Target, large ribosomal subunit protein uL5: MNRLKEKYVKEVVPALMSKFNYKSIMQVPKIEKIVINMGVGDAVQNPKALDSAVEELTLIAGQRPVVTRAKKSIAGFRLRQGMPIGAKVTLRGERMYEFLDKLISVSLPRVRDFRGVSKKAFDGRGNYTLGIKEQLIFPEIDYDKVNKVRGMDIVIVTTANTDEEARELLALLGMPFQK

Starting binder, a nanobody (VHH): QVQLVETGGGLVQPGGSLRLSCTASGFISNLTSMRWVRQAPGKGLEWLSGITLRVGLITYADSVKGRFTISRDNAKNTLYLQMNSLQPDDTAVYFCAALVRIDFGGSALDDYDDYWGQGTQVTVSS

Here is the predicted structure of the unmutated complex.
Amino acid sequence: MNRLKEKYVKEVVPALMSKFNYKSIMQVPKIEKIVINMGVGDAVQNPKALDSAVEELTLIAGQRPVVTRAKKSIAGFRLRQGMPIGAKVTLRGERMYEFLDKLISVSLPRVRDFRGVSKKAFDGRGNYTLGIKEQLIFPEIDYDKVNKVRGMDIVIVTTANTDEEARELLALLGMPFQK
Amino acid sequence: QVQLVETGGGLVQPGGSLRLSCTASGFISNLTSMRWVRQAPGKGLEWLSGITLRVGLITYADSVKGRFTISRDNAKNTLYLQMNSLQPDDTAVYFCAALVRIDFGGSALDDYDDYWGQGTQVTVSS
Repeated sequence: MNRLKEKYVKEVVPALMSKFNYKSIMQVPKIEKIVINMGVGDAVQNPKALDSAVEELTLIAGQRPVVTRAKKSIAGFRLRQGMPIGAKVTLRGERMYEFLDKLISVSLPRVRDFRGVSKKAFDGRGNYTLGIKEQLIFPEIDYDKVNKVRGMDIVIVTTANTDEEARELLALLGMPFQK
Repeated sequence: QVQLVETGGGLVQPGGSLRLSCTASGFISNLTSMRWVRQAPGKGLEWLSGITLRVGLITYADSVKGRFTISRDNAKNTLYLQMNSLQPDDTAVYFCAALVRIDFGGSALDDYDDYWGQGTQVTVSS
């Protein structure tokens, strides 16, 4: 069992029960999934950039991502529809906790002049967004083999009904929020 | 900065439908997520639905699931809320809000702030 999952069960659940006065353990918020997106704006002109992003995200996530492609929400032209624009992976269960543990314990401390992550990056329903400008903060990425520094968006999806509950969940798991 | 303008409110009979629009302008490339929130007379804010733009995550409050549909036109930078089967207790001011990335400095991590529209009135009455 991942140590962060063990911490959730043994420490975080009781603390959340006490703080929010939940009536049953089934009401206690948990992390549902983590979605990681890496945009590749030059994927059409440079297919090797997309391959590189897919390989890097595979290393970071421990799971092969899917290629994301342009969609037309209301309007579009068929030549632009279906063009590759990035890579996305969804982590659940053990891989989710392993990634989160690595993010909190290894990657975030490597950030130069680290002052914490934003307290405000919740969507109103307890889902948290962490924007990372450089994939190099992840130890799986070999600095010498990187041809382009890439950013990524990490969305932590929770079962919380409010941002306050989700913030406390993540804080108890060790998320280093700004003061 | 980002400006949000809601339109499409009005008076509708019970059982009716209405589509709200929220048009974003300004530094729209920094939009991270958008949401609809309402405030009924004499009540607090109620979150209804949200979308995380780059990831495409869509969520709904239980109170509106199945009746309301959130969508976005990226070309117009417009968020929609299609509201069906409206009832008198849906009467409220409906706000659009956005989470916006605000830190471009030397930090490897982004910072964020919220922006809100002025709201649009929806009244459901026979």

The site centred on the target's strands, including T129 to I132, and the loops beside them. The binder's CDR3 paired its backbone with target G131 and K133, CDR2 covered target V35, V155 and V157, and CDR1 and the framework met the target loop around G124. Residues are numbered sequentially along each chain, not by an antibody scheme. All structures and effects on binding described here were computed rather than measured.

## Trial 1: V55I and A108L

In the starting binder, V55 of CDR2 rested on target V35 and V155, while A108 of CDR3 touched target V111 and shared a backbone hydrogen bond with K133. With both enlarged, the modelled interface improved, and this design became the baseline, the best so far on which the next trial was built.

The old contacts survived, and binder L108 also reached target E134. Fuller packing probably helped, though neither mutation was tested alone.

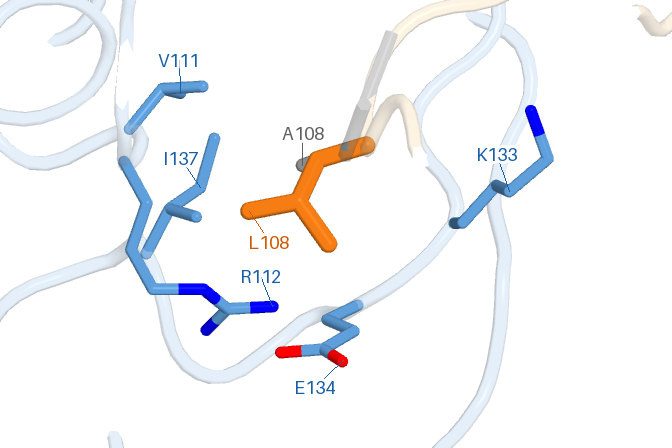
A108L beside target V111, K133 and E134, with the old side chain gray, the new one orange and target residues blue. Here and below, any dashes link polar atoms that lie close in one sampled model; the text goes by what most predictions agree on, which may be fewer bonds.

## Trial 2: D110Y

D110 in CDR3 paired its backbone with target G131 and formed a salt bridge with K133, but also lay near the target's negative D153. Tyrosine brought a predicted gain and was carried forward.

Y110 kept the backbone bond and packed against G131 and K133. Added packing and relief from charge repulsion plausibly outweighed the lost salt bridge.

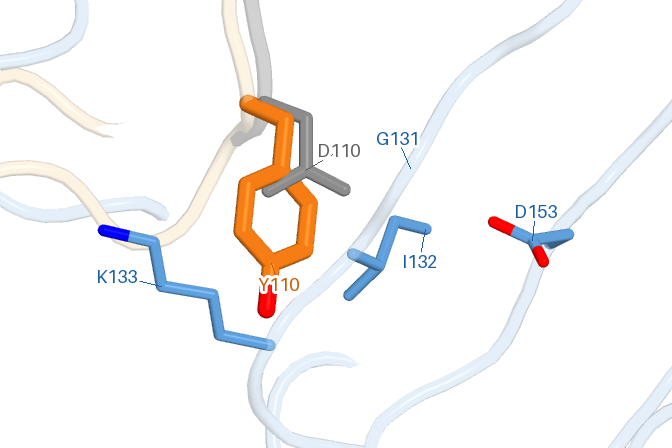
D110Y with target G131, K133 and D153.

## Trial 3: Y112L

The binder's Y112, also in CDR3, lay against target A121 and T129 and hydrogen-bonded to the backbone of G131. Predicted affinity decreased sharply with leucine, so the baseline stood.

L112 retained only the A121 contact. Leucine is shorter and has no hydroxyl, which suggests that hydrophobic character alone could not replace tyrosine's reach and hydrogen bond.

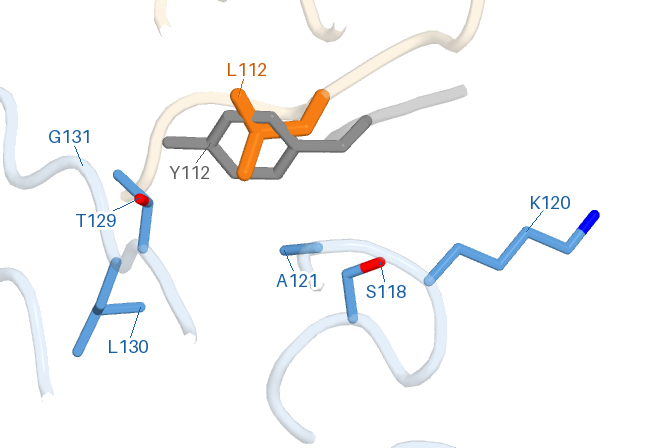
Y112L with target A121, T129 and G131.

## Trial 4: D111P

Proline replaced CDR3's D111, which had hydrogen-bonded to target S118. The result was a poorer predicted binder and was set aside.

P111 had no lasting contact with the target. The missing bond may explain this, although proline also restricts the backbone and could have strained the loop.

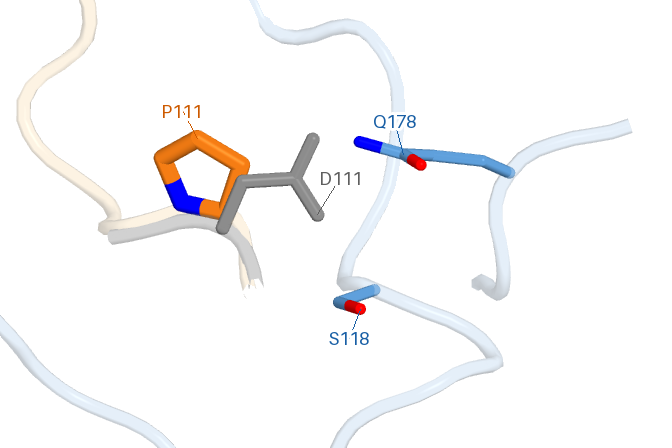
D111P with target S118 and Q178.

## Trial 5: L99A

L99, near the start of CDR3, leaned on target A121. Trimming it to alanine caused a large predicted loss, and leucine stayed.

A99 no longer held any contact with the target, and binder R35 and Y112 lost their packing on target D123 and T129, respectively. The leucine therefore seemed to support the surrounding interface as well as making its own modest contact.

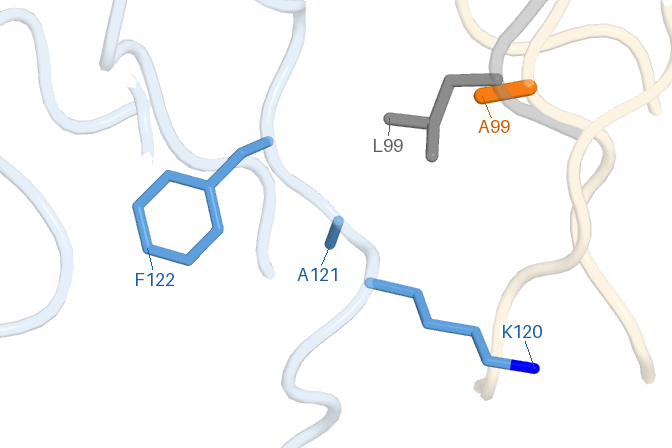
L99A with target K120, A121 and F122.

## Trial 6: R101K

R101 in CDR3 only grazed target D153. Exchanging it for lysine left predicted affinity essentially unchanged, and the baseline kept arginine.

K101 did form a salt bridge with D153. Such pairs often yield little at a protein surface, where both charges must give up contact with water, and that may have applied here.

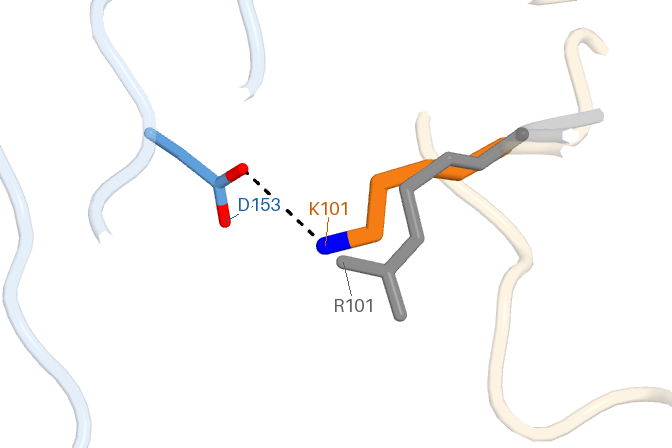
R101K with target D153.

## Trial 7: S33K

The small S33 in CDR1 made marginal contact with target D123. With lysine in its place, the modelled interface deteriorated greatly, and the mutation was dropped.

K33 packed against target F122 and D123 and hydrogen-bonded to T129, but the binder shifted. Its T32 came away from target T129, and its L57 from target V157. Accommodating the long side chain probably cost more than the new contacts returned.

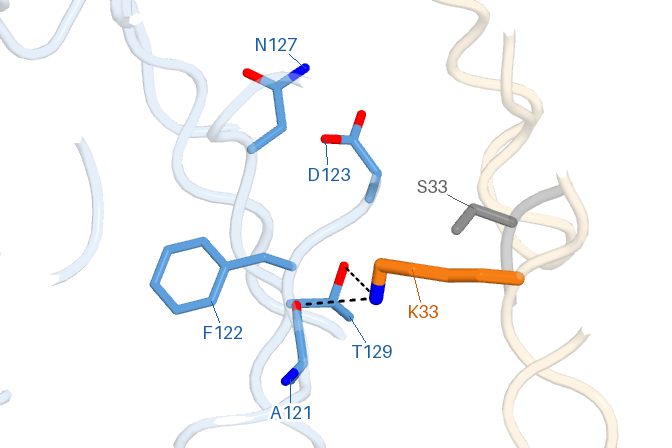
S33K with target F122, D123 and T129.

## Trial 8: R101H and Y112L

This trial revisited two CDR3 residues: R101, at the edge of target D153, and Y112, which engaged target A121, T129 and G131. The pair was predicted to impair binding severely and was not kept.

H101 hydrogen-bonded to D153, while L112 again touched only A121. Since Y112L alone had produced a large loss, it was the likely cause, and histidine offered no rescue.

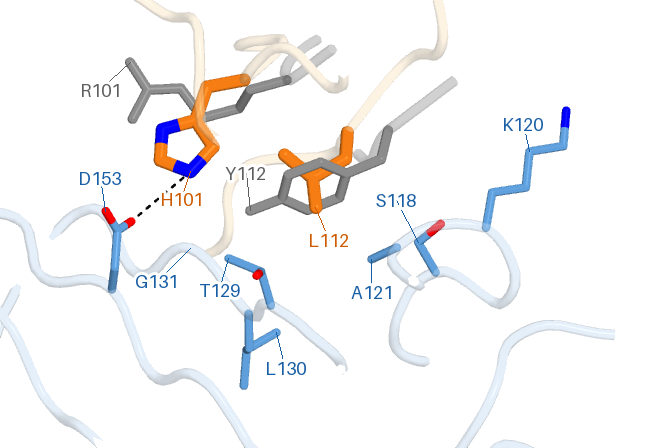
R101H and Y112L with target A121, T129, G131 and D153.

## Trial 9: L99Y and Y112Q

Binder L99 and Y112 both touched target A121, with the tyrosine also reaching T129 and the G131 backbone. Mutating them together gave a far poorer predicted binder, leaving the baseline in place.

Y99 lay against target K120 and hydrogen-bonded to the backbones of K120 and F122. Q112 kept only A121, so a polar side chain did not reproduce tyrosine's bond. That loss probably mattered, but the two effects could not be separated.

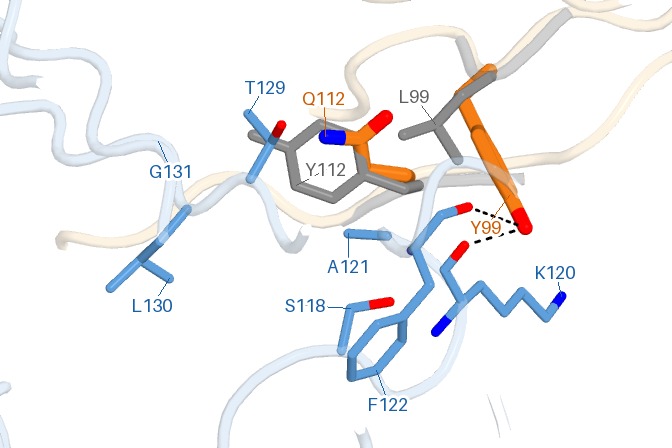
L99Y and Y112Q with target K120, A121, F122, T129 and G131.

## Trial 10: L108M

In the baseline, binder L108 touched target V111, R112 and E134 and paired its backbone with K133. Methionine made no appreciable difference to predicted binding, so leucine remained.

M108 preserved those contacts and added target I137. The position appeared to accept either side chain, with methionine's extra reach perhaps offset by the cost of ordering a more flexible chain.

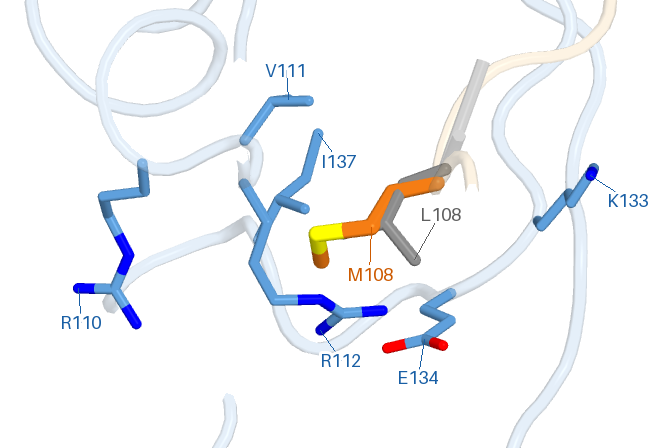
Binder L108M with target V111, R112, E134 and I137.

## Trial 11: S33D and L99Q

Binder S33, which brushed target D123, became aspartate, and L99, which rested on target A121, became glutamine. A large predicted loss followed, and neither was retained.

Neither new residue found a stable partner, and the binder moved on the target. Repulsion between binder D33 and target D123 could have contributed, as could the loss of hydrophobic packing at position 99.

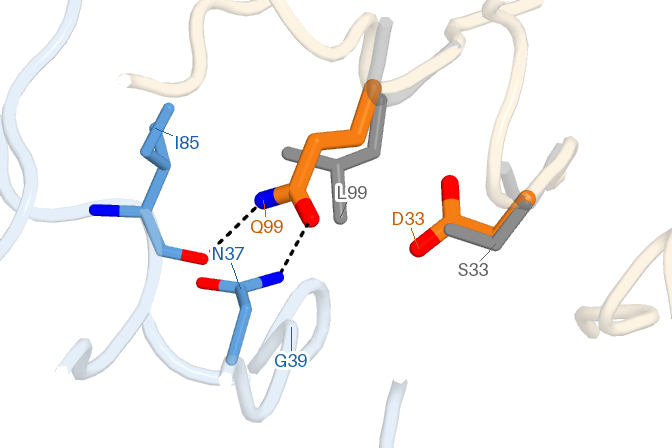
S33D and L99Q, with the old binder laid onto the new pose, and target N37, G39 and I85.

## Trial 12: Y110L

The binder's Y110 packed on target G131 and K133 and shared a backbone bond with G131. On its replacement by leucine, predicted affinity decreased, and the baseline was unchanged.

L110 kept the same partners, so its own contacts did not explain the loss. Nearby, however, binder L109 lost contact with target I132. The broad aromatic ring may have seated the loop better, suggesting that tyrosine offered more than the absence of a negative charge.

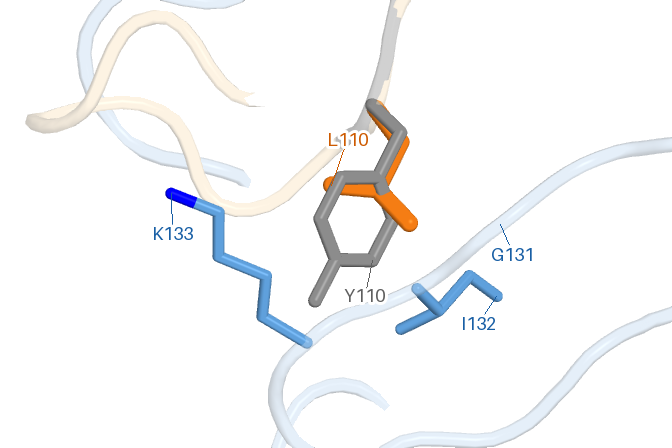
Y110L with target G131, I132 and K133.

## Trial 13: L99Y and L109Y

Two CDR3 leucines became tyrosines: L99 on target A121, and L109, which nestled among the target's L108, F114, L130 and I132. The modelled interface deteriorated markedly, and both mutations were discarded.

Y99 again bonded to the backbones of target K120 and F122. Y109 kept F114 but left the other hydrophobic partners, touching target G116 and bonding to the backbones of R115 and G116. The new hydrogen bonds apparently did not repay the lost packing, though neither mutation could be blamed alone.

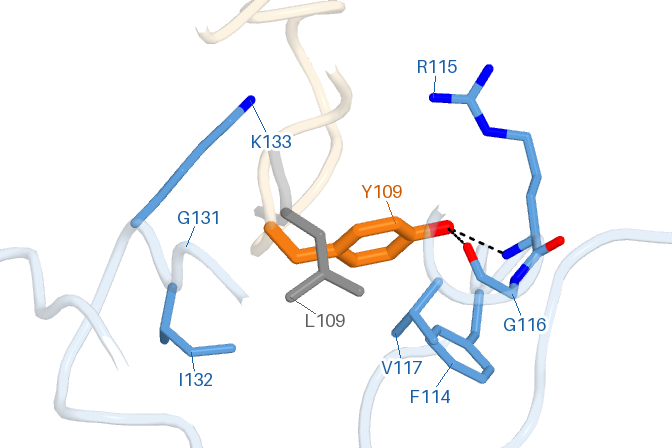
L109Y with target F114, R115, G116 and I132.

## Trial 14: L57W and L108F

Aromatic residues replaced binder L57, which lay on target V157, and binder L108, which touched target V111, R112 and E134. Predicted affinity decreased steeply, so both leucines stayed.

W57 still met V157, and F108 exchanged R112 for target I137 while keeping its backbone bond. Binder I55, however, lost both target V35 and V155. The bulky tryptophan may have displaced its CDR2 neighbour, but a contribution from F108 could not be excluded.

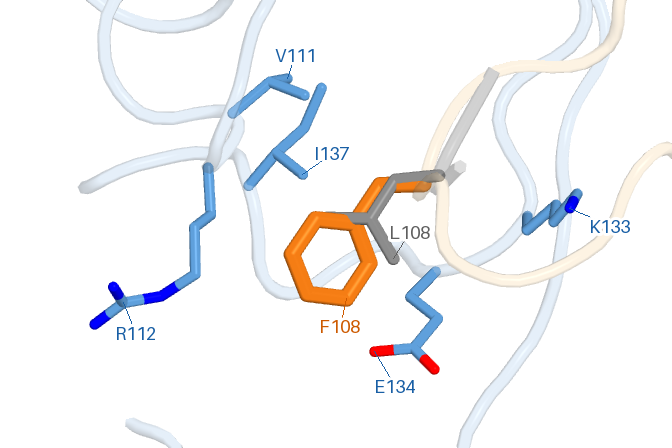
Binder L108F with target V111, R112, E134 and I137.

## Trial 15: T52I

T52 in CDR2 scarcely reached target D123. Isoleucine was predicted to improve binding and entered the baseline.

I52 packed against target D123, N127 and V155. Isoleucine branches near the backbone as threonine does, but is larger and nonpolar, so it probably filled spare room beside the target's valine patch.

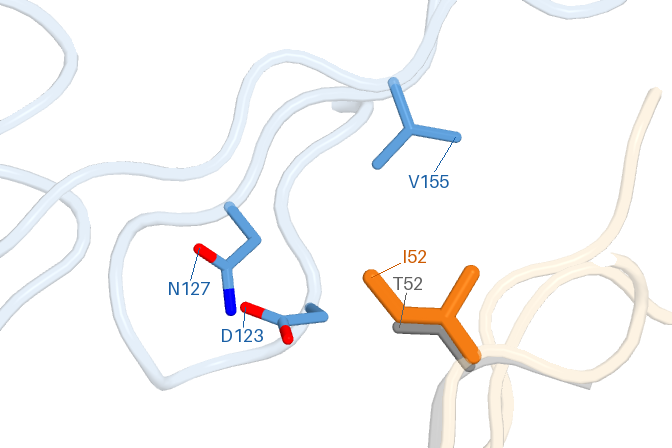
T52I with target D123, N127 and V155.

## The final design and what the target favored

The best design carried T52I, V55I, A108L and D110Y. It was a far better predicted binder than the start, and its interface was modelled with confidence.

Final sequence: QVQLVETGGGLVQPGGSLRLSCTASGFISNLTSMRWVRQAPGKGLEWLSGIILRIGLITYADSVKGRFTISRDNAKNTLYLQMNSLQPDDTAVYFCAALVRIDFGGSLLYDYDDYWGQGTQVTVSS

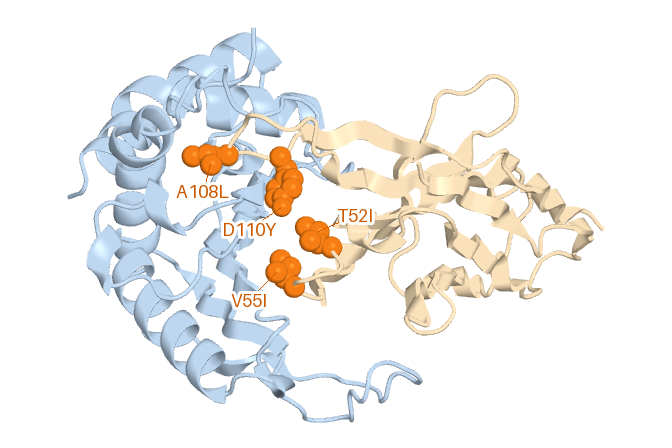
The final complex, with the target pale blue, the binder pale orange and side chains that differ from the start as orange spheres.

The predictions favored a CDR3 that paired its backbone with target G131 and K133 and packed closely around those bonds. In the binder, that meant leucine or methionine at 108, tyrosine at 110 and 112, a hydrogen-bonding aspartate at 111 and leucine at 99. Leucine also seemed suited to 109, although it was changed only alongside another residue. In CDR2, the target's valine patch favored branched hydrophobic side chains: isoleucine at 52 and, on the weaker evidence of paired mutations, isoleucine at 55 and leucine at 57.

The predictions argued against shortening binder L99 or Y112, placing proline at 111 or putting lysine at 33. Combinations that brought aspartate to 33, polar groups to 99 or 109, or large rings to 57 and 108 also fared badly. Added hydrogen bonds and salt bridges were not enough for a predicted gain, which came when side chains added packing while leaving the backbone pairing and hydrophobic contacts largely intact.